Designing a minibinder against a head-tail adaptor protein

An isoleucine on a helix of our target lay where the two contacting helices of the binder came together, so we will use it as a landmark. The target was a head-tail adaptor protein from Pseudomonadota, and the binder had 68 residues. Nothing was tested at the bench: all structures and effects on binding were a model's predictions.

The target sequence: MTSPLAGLSRTIGSALSGIFFDAVLYRDAAAAGPNDWTPGAVTTTSYPCKALADAWSAYQIAGGMVAGSDAKVLILAASLSIEPQAGDRVTVRGETYALVSDGGSRPAVMGDPAKALWECRGRR

The starting binder: DKIDNNIKLIRAFINYLTKALKAMEHDDDDDEEFKEIIKRLEQLVSKMPDEPTKKVLQKIVDALKKAA

In silico complex, binder last:
């Protein structure tokens, strides 16, 4: 179902696509095995997107929301065909960040009501 | 220098943009907060050093005002 804010997400994604950097999100998945005694192959899928790395605020770190070593990895939701999740890896500007949920109370990935930006905890 | 300052301004804009988007969840308490966030976003747009960036970011601010 289309969000009533879907036009806002598209506007923000279009406007920021030239400002955010080319990035790739990587996700590992295990295929189902052909039978109970044959494990499935593990594959890594690449998803191009637009991302920007930043720092979390001193307030967020001191409050235990994120770890002091965490980066804030922002992904333009309109630029990414899937929803990021803990365990994904994002490479942007030559640095690869694992999306993590440990070491702080904030989840690995949070969205907004317009689904414009994914705000992620990244750890190098 | 100029690259560092531009990056800081853009990051500040995006941080306030995120706050504005999250504020749109609340029905009754957010009008004052939302207006203050919009004011700060427009101040940041005015500080951008180049017209293409100002235009792009102003489109976002205008869309936020329209959606609210």
């Amino acid at each position: 179902m289309t969000s009533p804010l879907a036009g806002l997400s598209r506007t923000i994604g279009s406007a920021l696509s030239g400002i955010f950097f080319d990035a790739v999100l990587y996700r590992d998945a295990a295929a189902a095995g052909p039978n109970d005694w044959t494990p499935g192959a593990v594959t890594t899928t690449s998803y191009p997107c637009k991302a920007l790395a930043d720092a979390w605020s001193a307030y967020q770190i001191a409050g235990g929301m994120v770890a002091g070593s965490d980066a804030k990895v922002l992904i333009l939701a309109a630029s990414l065909s899937i929803e990021p999740q803990a365990g994904d890896r994002v490479t942007v500007r030559g640095e690869t960040y694992a999306l993590v949920s440990d070491g702080g109370s904030r989840p690995a990935v949070m969205g907004d009501p317009a689904k414009a930006l994914w705000e992620c905890r990244g750890r190098r | 220098d100029k690259i560092d300052n531009n990056i800081k301004l853009i990051r500040a804009f995006i941080n306030y943009l995120t706050k504005a988007l999250k504020a749109m969840e609340h029905d009754d308490d957010d009008d004052e907060e939302f207006k203050e966030i919009i004011k700060r976003l427009e101040q940041l747009v005015s500080k951008m050093p180049d017209e293409p960036t100002k235009k792009v970011l102003q489109k976002i601010v205008d869309a936020l005002k329209k959606a609210a």

Our landmark, target I12, touched L17 and L21 from the binder's first helix and I60 from its third. The first helix also ran past the target's strands, where binder R11 formed a salt bridge with D54 and binder N15 hydrogen-bonded to K72. A script chose the substitutions, all in the binder, and each mutant was built on the best design so far, which we will call the working design.

1. With L21I+M24R, the modelled interface deteriorated. Binder L21 had packed on target I12 and D112; isoleucine kept D112 and reached P113 and A114, but left I12. Binder M24 had covered target L5 and L8, and arginine held only L5. Less cover for the target's hydrophobic helix was a plausible cause, though we could not divide the blame.

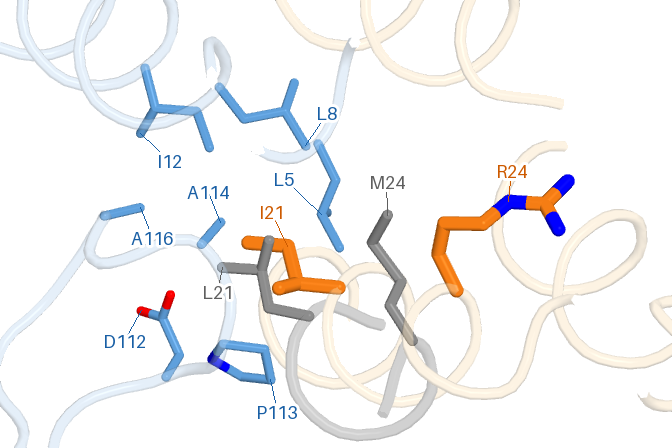
L21I+M24R near target L5, L8, I12 and D112, with old side chains gray, new ones orange and target residues blue. Dashes in these pictures mark polar contacts in a single prediction; the discussion ignores those that don't recur across predictions.

2. I14Y+E25R+A67L was predicted to bind more weakly. Tyrosine gave up target F20 for L52, D54 and L74, hydrogen-bonding to D54, while binder R11 lost its hydrogen bond to the backbone of target A53. The new arginine lost target P113, and the new leucine touched target P4 instead of L8. The tyrosine may have disturbed its neighbour's hold, but it was not tested alone.

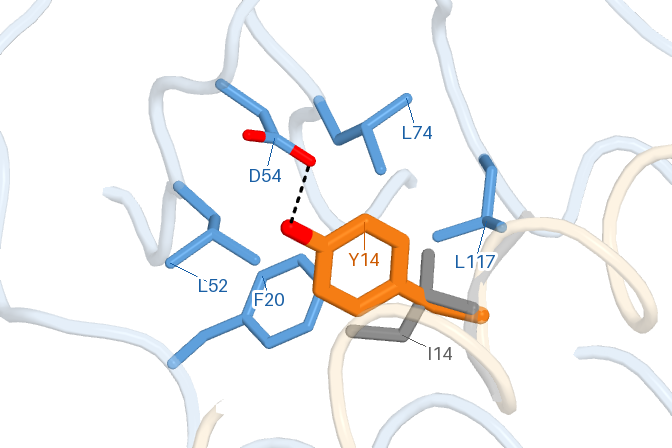
I14Y beside target F20, L52, D54 and L74.

3. Predicted affinity fell sharply for L21F+E25R. The model could not place this mutant reliably, so we had no new contacts to read. The original leucine had fitted between target I12 and D112, and the glutamate had rested on target P113. A rigid ring may have been too bulky for the leucine's space, although the charge reversal could also have contributed.

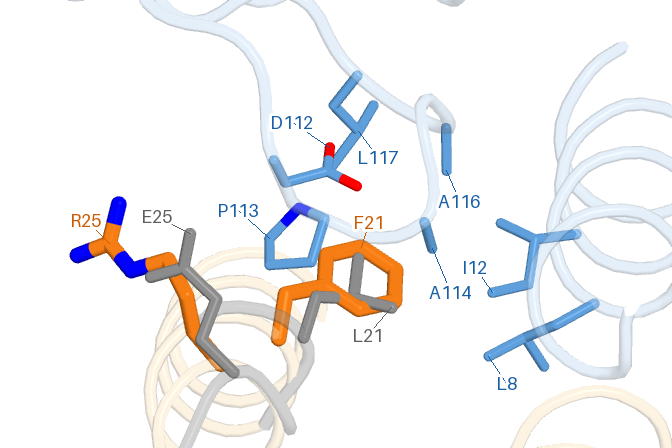
L21F+E25R near target I12, D112 and P113.

4. L17F+L21E+V56T came out far behind in the prediction, also without a trustworthy binding arrangement. Both binder leucines had packed on target I12, and the valine on target A15. The substitutions brought a ring, a charge and a hydroxyl to this greasy surface, with the glutamate potentially close to acidic target D112. Any of them could have hurt.

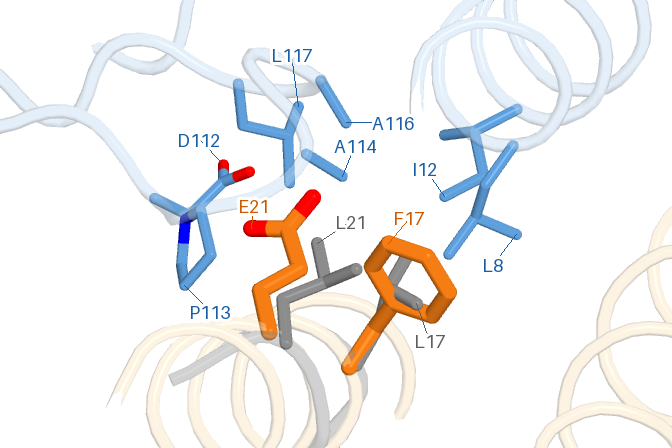
L21E+L17F near target I12 and D112, with the mutant laid onto the earlier design's pose.

5. D4E left predicted affinity essentially unchanged. Neither acid held a steady contact with the target in this comparison, so an extra methylene with the same charge probably had little to act on.

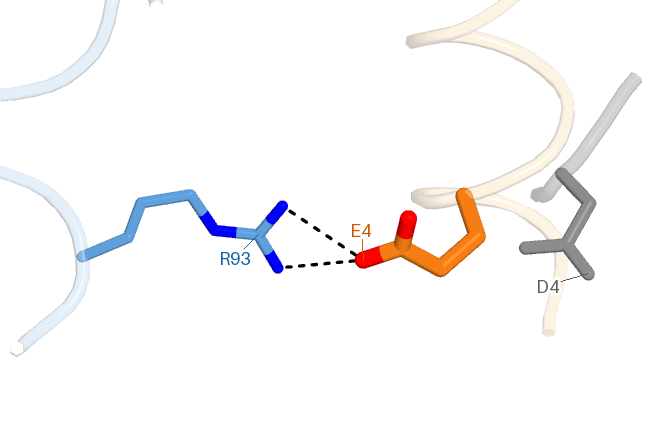
D4E with target R93.

6. The modelled interface deteriorated badly with I10A+L57N+I60V. Binder I60 had spanned target I12, A15 and L16, whereas the shorter valine reached only I12. Alanine still touched target I19, and asparagine, like the leucine before it, only grazed the target helix. Binder F13 and A67 picked up target L16 and P4, respectively, but the combination probably left thinner, more polar packing on a hydrophobic surface.

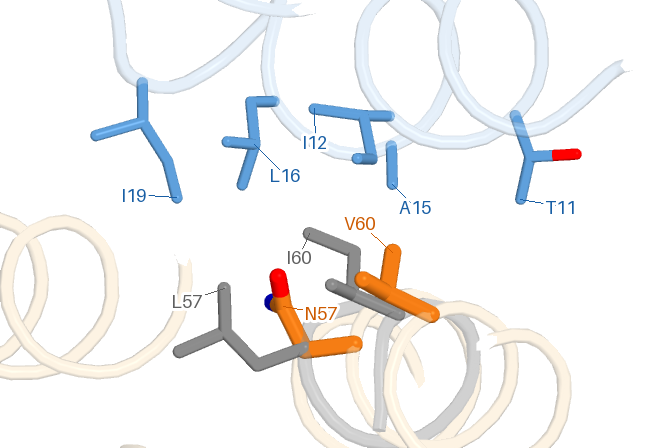
I60V+L57N facing target I12, A15, L16 and I19.

7. T18W was predicted to bind more tightly and became the working design. Threonine had only brushed target L117 and E119. Tryptophan packed on both and extended across target M110, G111 and D112, while binder I14 gained target L16. Here we could credit a single substitution. The broad indole ring probably covered a strand surface that threonine was too small to use.

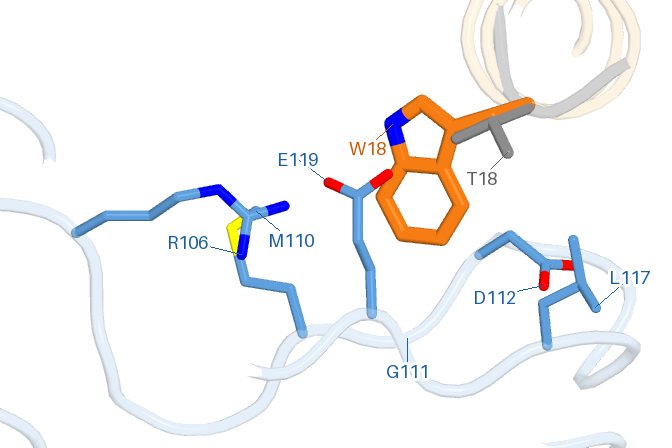
T18W against target M110, G111, D112, L117 and E119.

8. For I10L+I14V+L17F, predicted affinity dropped steeply, and the model settled on no dependable placement. In the working design, binder I10 lay on target I19, binder I14 on target L16, F20 and L74, and binder L17 on target I12. All the replacements were hydrophobic, which suggested that shape mattered here as well as greasiness.

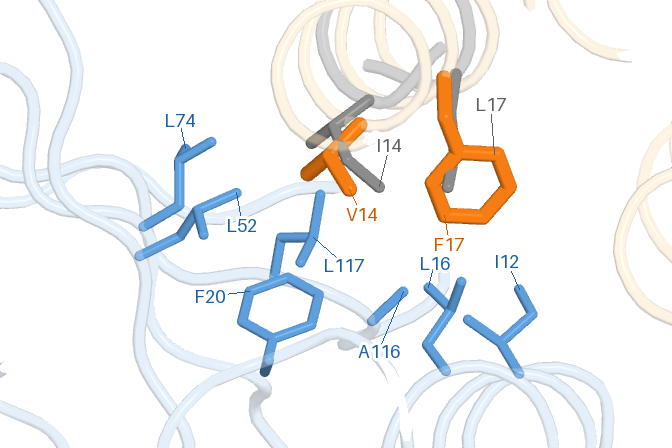
I14V+L17F near target I12, L16, F20 and L74.

9. D4F+W18K+T53F was predicted to bind much more weakly. Lysine formed a salt bridge with target E119 and kept L117, but lost the M110 to D112 stretch and sat near the like charge of target K72. Binder D4, which in this working design paired with target R93, became a phenylalanine with no stable partner. Binder F53 packed on target I19, which threonine had only skimmed. Elsewhere, binder R11 lost its hydrogen bond to target A53, and binder I14 left target L16 and L74. Losing the indole probably contributed, consistent with the previous gain at that position.

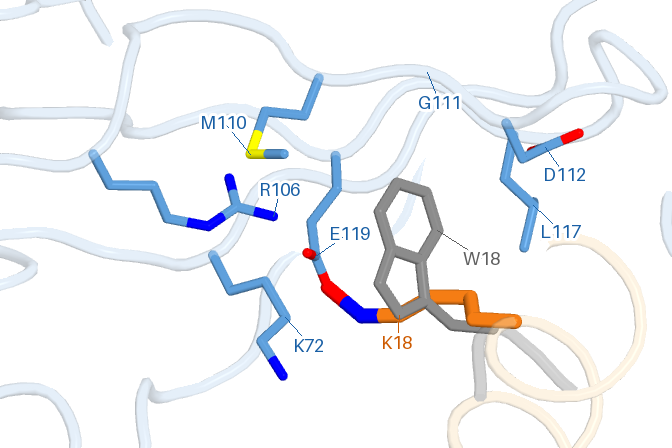
W18K among target K72, M110, D112, L117 and E119.

10. The modelled interface improved with K22E+K59R, which we carried forward. Binder position 22 moved from packing on target D112 to packing on P113. Arginine remained peripheral, brushing target S14 as well as the T11 that lysine had grazed. Binder L21 gained target A114, while binder W18 lost target M110. These small shifts did not clearly explain the gain, and neither substitution was isolated.

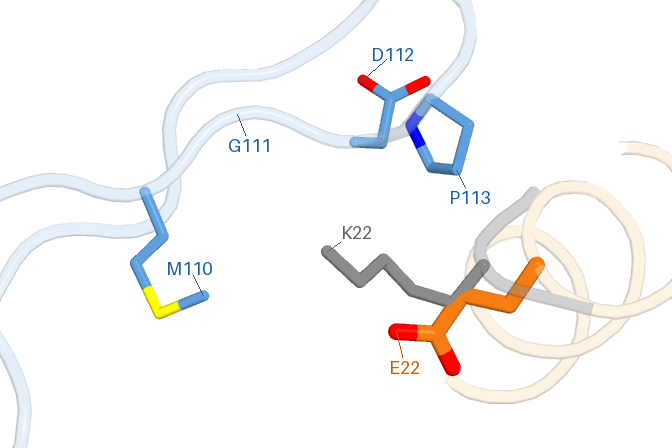
K22E beside target D112 and P113.

11. I7M+M24I came out about level in the prediction. Methionine at binder position 7 kept target F21 and added L52, while isoleucine at 24 kept target P4 and L5 but lost L8. A gain may have offset a loss, or both may have mattered little. The working design stayed as it was.

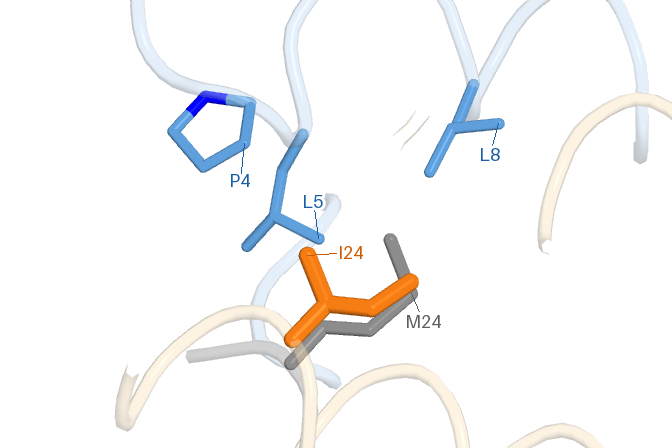
M24I near target P4, L5 and L8.

12. With I3F, predicted affinity held steady. Isoleucine had no lasting target contact, and phenylalanine packed on target F21 and R93. An aromatic ring suits both another ring and an arginine's flat guanidinium group, yet these contacts brought no clear benefit, and the mutant was set aside.

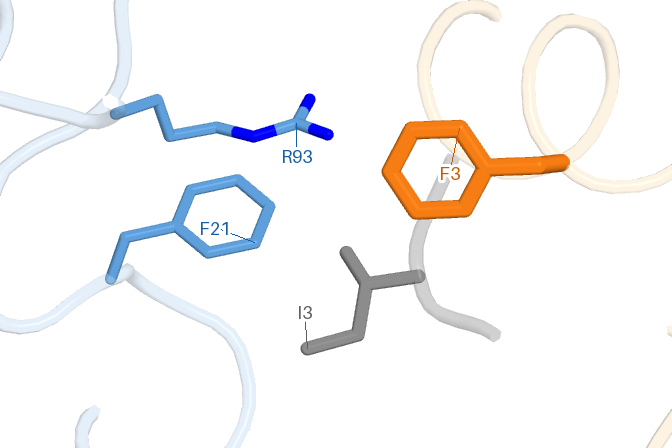
I3F beside target F21 and R93, with the old binder laid onto the new pose.

13. Predicted affinity rose with I3F+I7M+R11K, our new working design. Phenylalanine again reached target F21 and R93, while position 7 moved from target F21 to L52. Lysine kept the hydrogen bond to target A53 and the packing on D54, but lost the arginine's salt bridge. Binder W18 regained target M110, binder A67 regained target L8, and binder L57 left target I19. Since I3F had been neutral alone, and I7M neutral alongside M24I, the gain could have come from the lysine or from the substitutions fitting together.

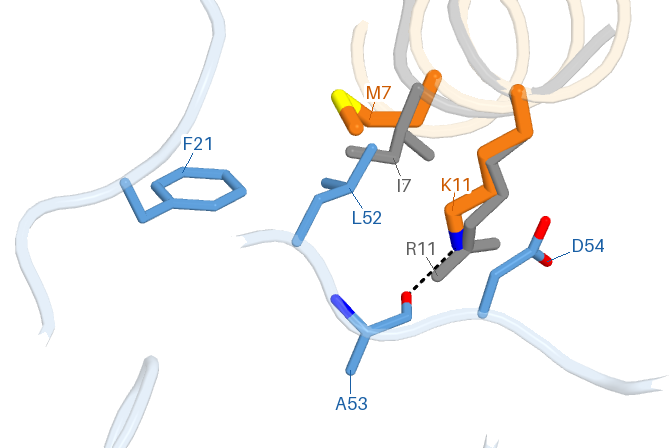
R11K+I7M near target F21, L52, A53 and D54.

14. M24V+A67L came out behind in the prediction. Methionine had packed on target P4, L5 and L8, whereas valine hardly reached L5. Leucine only skimmed target P4 and L8, though the smaller alanine had packed on L8. A new hydrogen bond from binder R59 to target S14, and packing of binder L64 on target L8, did not compensate. This end of the interface had probably loosened.

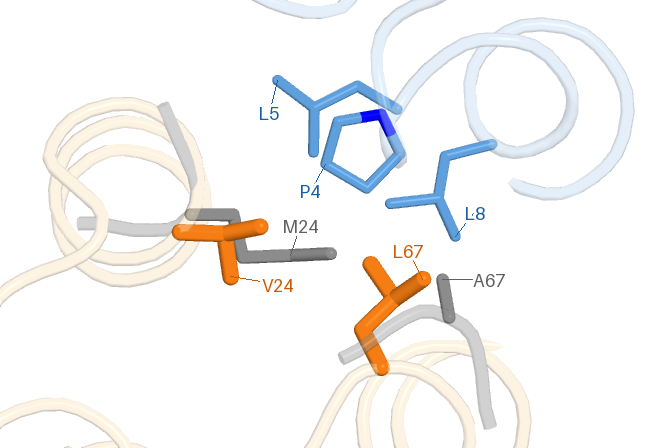
M24V+A67L around target P4, L5 and L8.

15. The modelled interface was much the same with E25A+D27G, so we kept the working design. Alanine packed on target P113 as glutamate had, suggesting that this contact did not need the carboxylate. Binder position 27, in a loop, had no steady target partner before or after.

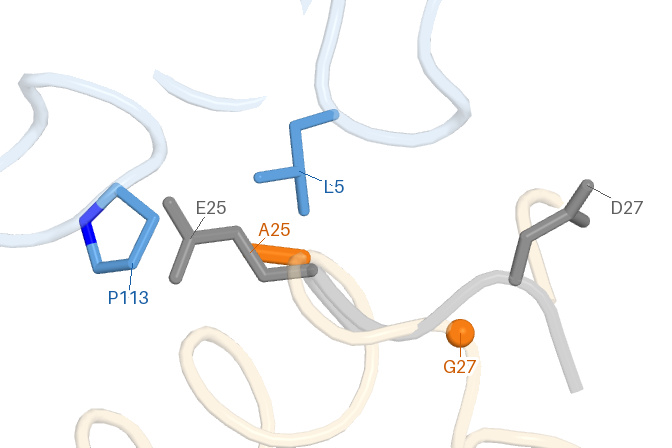
E25A+D27G with target L5 and P113.

16. D31S made no appreciable difference to predicted binding. Neither aspartate nor serine in this binder loop engaged the target, which probably explained why the charge could go.

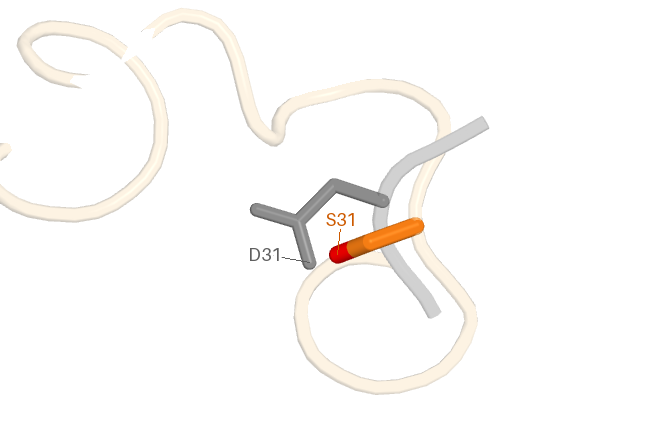
D31S, with no target residue close enough to be drawn.

17. E25A+D28K+D30S roughly tied with the working design in the prediction and was not adopted. Alanine again kept target P113, and neither loop position made a lasting target contact, before or after. Even reversing a charge there seemed to matter little.

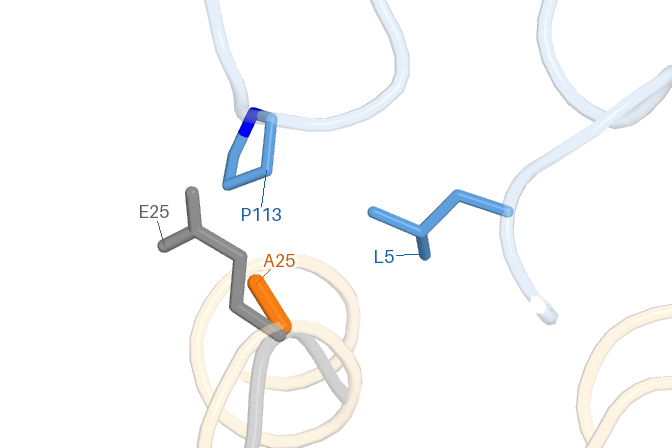
E25A near target L5 and P113.

18. The modelled interface deteriorated severely with I10M+L17Y. Methionine kept target I19, and tyrosine kept target I12 while adding L117 and a hydrogen bond to D112. Binder K11 also gained target L52. However, binder F3 lost target F21, binder I14 lost target L74, and binder N15 lost its hydrogen bond to target K72. The larger ring may have pushed the first helix out of position, although methionine could have shared the blame.

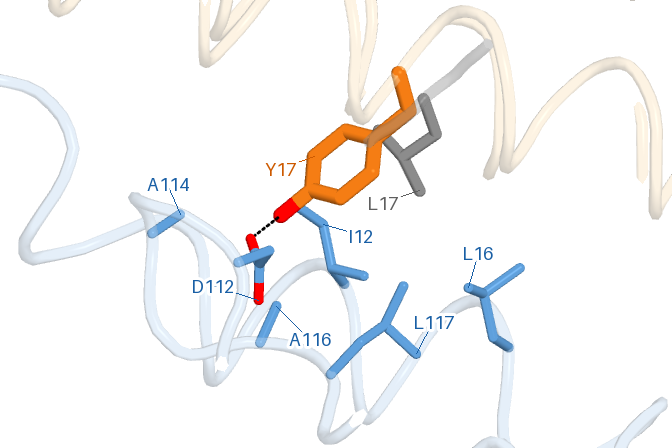
L17Y among target I12, D112 and L117.

The best design overall was mutant 13, carrying I3F+I7M+R11K+T18W+K22E+K59R. It was predicted to bind far more tightly than the start, with a confidently modelled interface.

The final binder: DKFDNNMKLIKAFINYLWKALEAMEHDDDDDEEFKEIIKRLEQLVSKMPDEPTKKVLQRIVDALKKAA

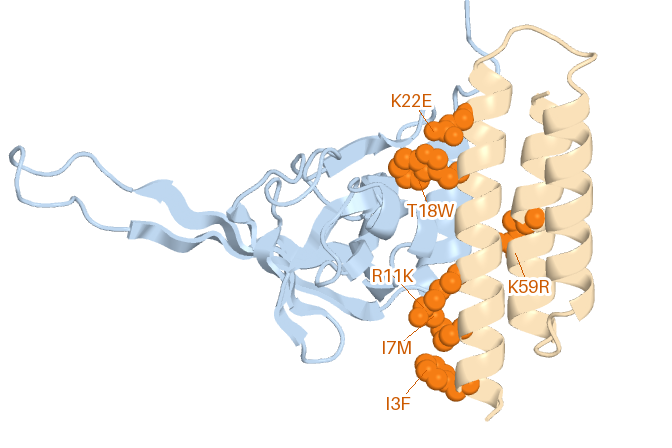
The whole final complex, with the target pale blue, the binder pale orange and side chains that differ from the start as orange spheres.

So what did this target want? The predictions favored a broad aromatic side chain at binder position 18, covering target M110 to D112, L117 and E119; tryptophan there was the only gain traced to one substitution. Around target I12 and its hydrophobic neighbours, they favored keeping the aliphatic binder residues I10, I14, L17, L21, V56 and I60, with M24 and a small A67 toward the target's N-terminus. The polar anchors were hydrogen bonds from binder K11 to the backbone of target A53 and from binder N15 to target K72. Binder F3, M7, K11, E22 and R59 were favored only as parts of combinations.

The predictions argued against rings at binder positions 14, 17 and 21, against smaller or more polar side chains over the hydrophobic helix, and against lysine at 18, arginine at 24 or 25, and leucine at 67, though all were tested alongside other substitutions. Alanine at 25 and changes to the binder's acidic loop were tolerated. Throughout, a new hydrogen bond or salt bridge did not rescue a mutant that gave up established packing.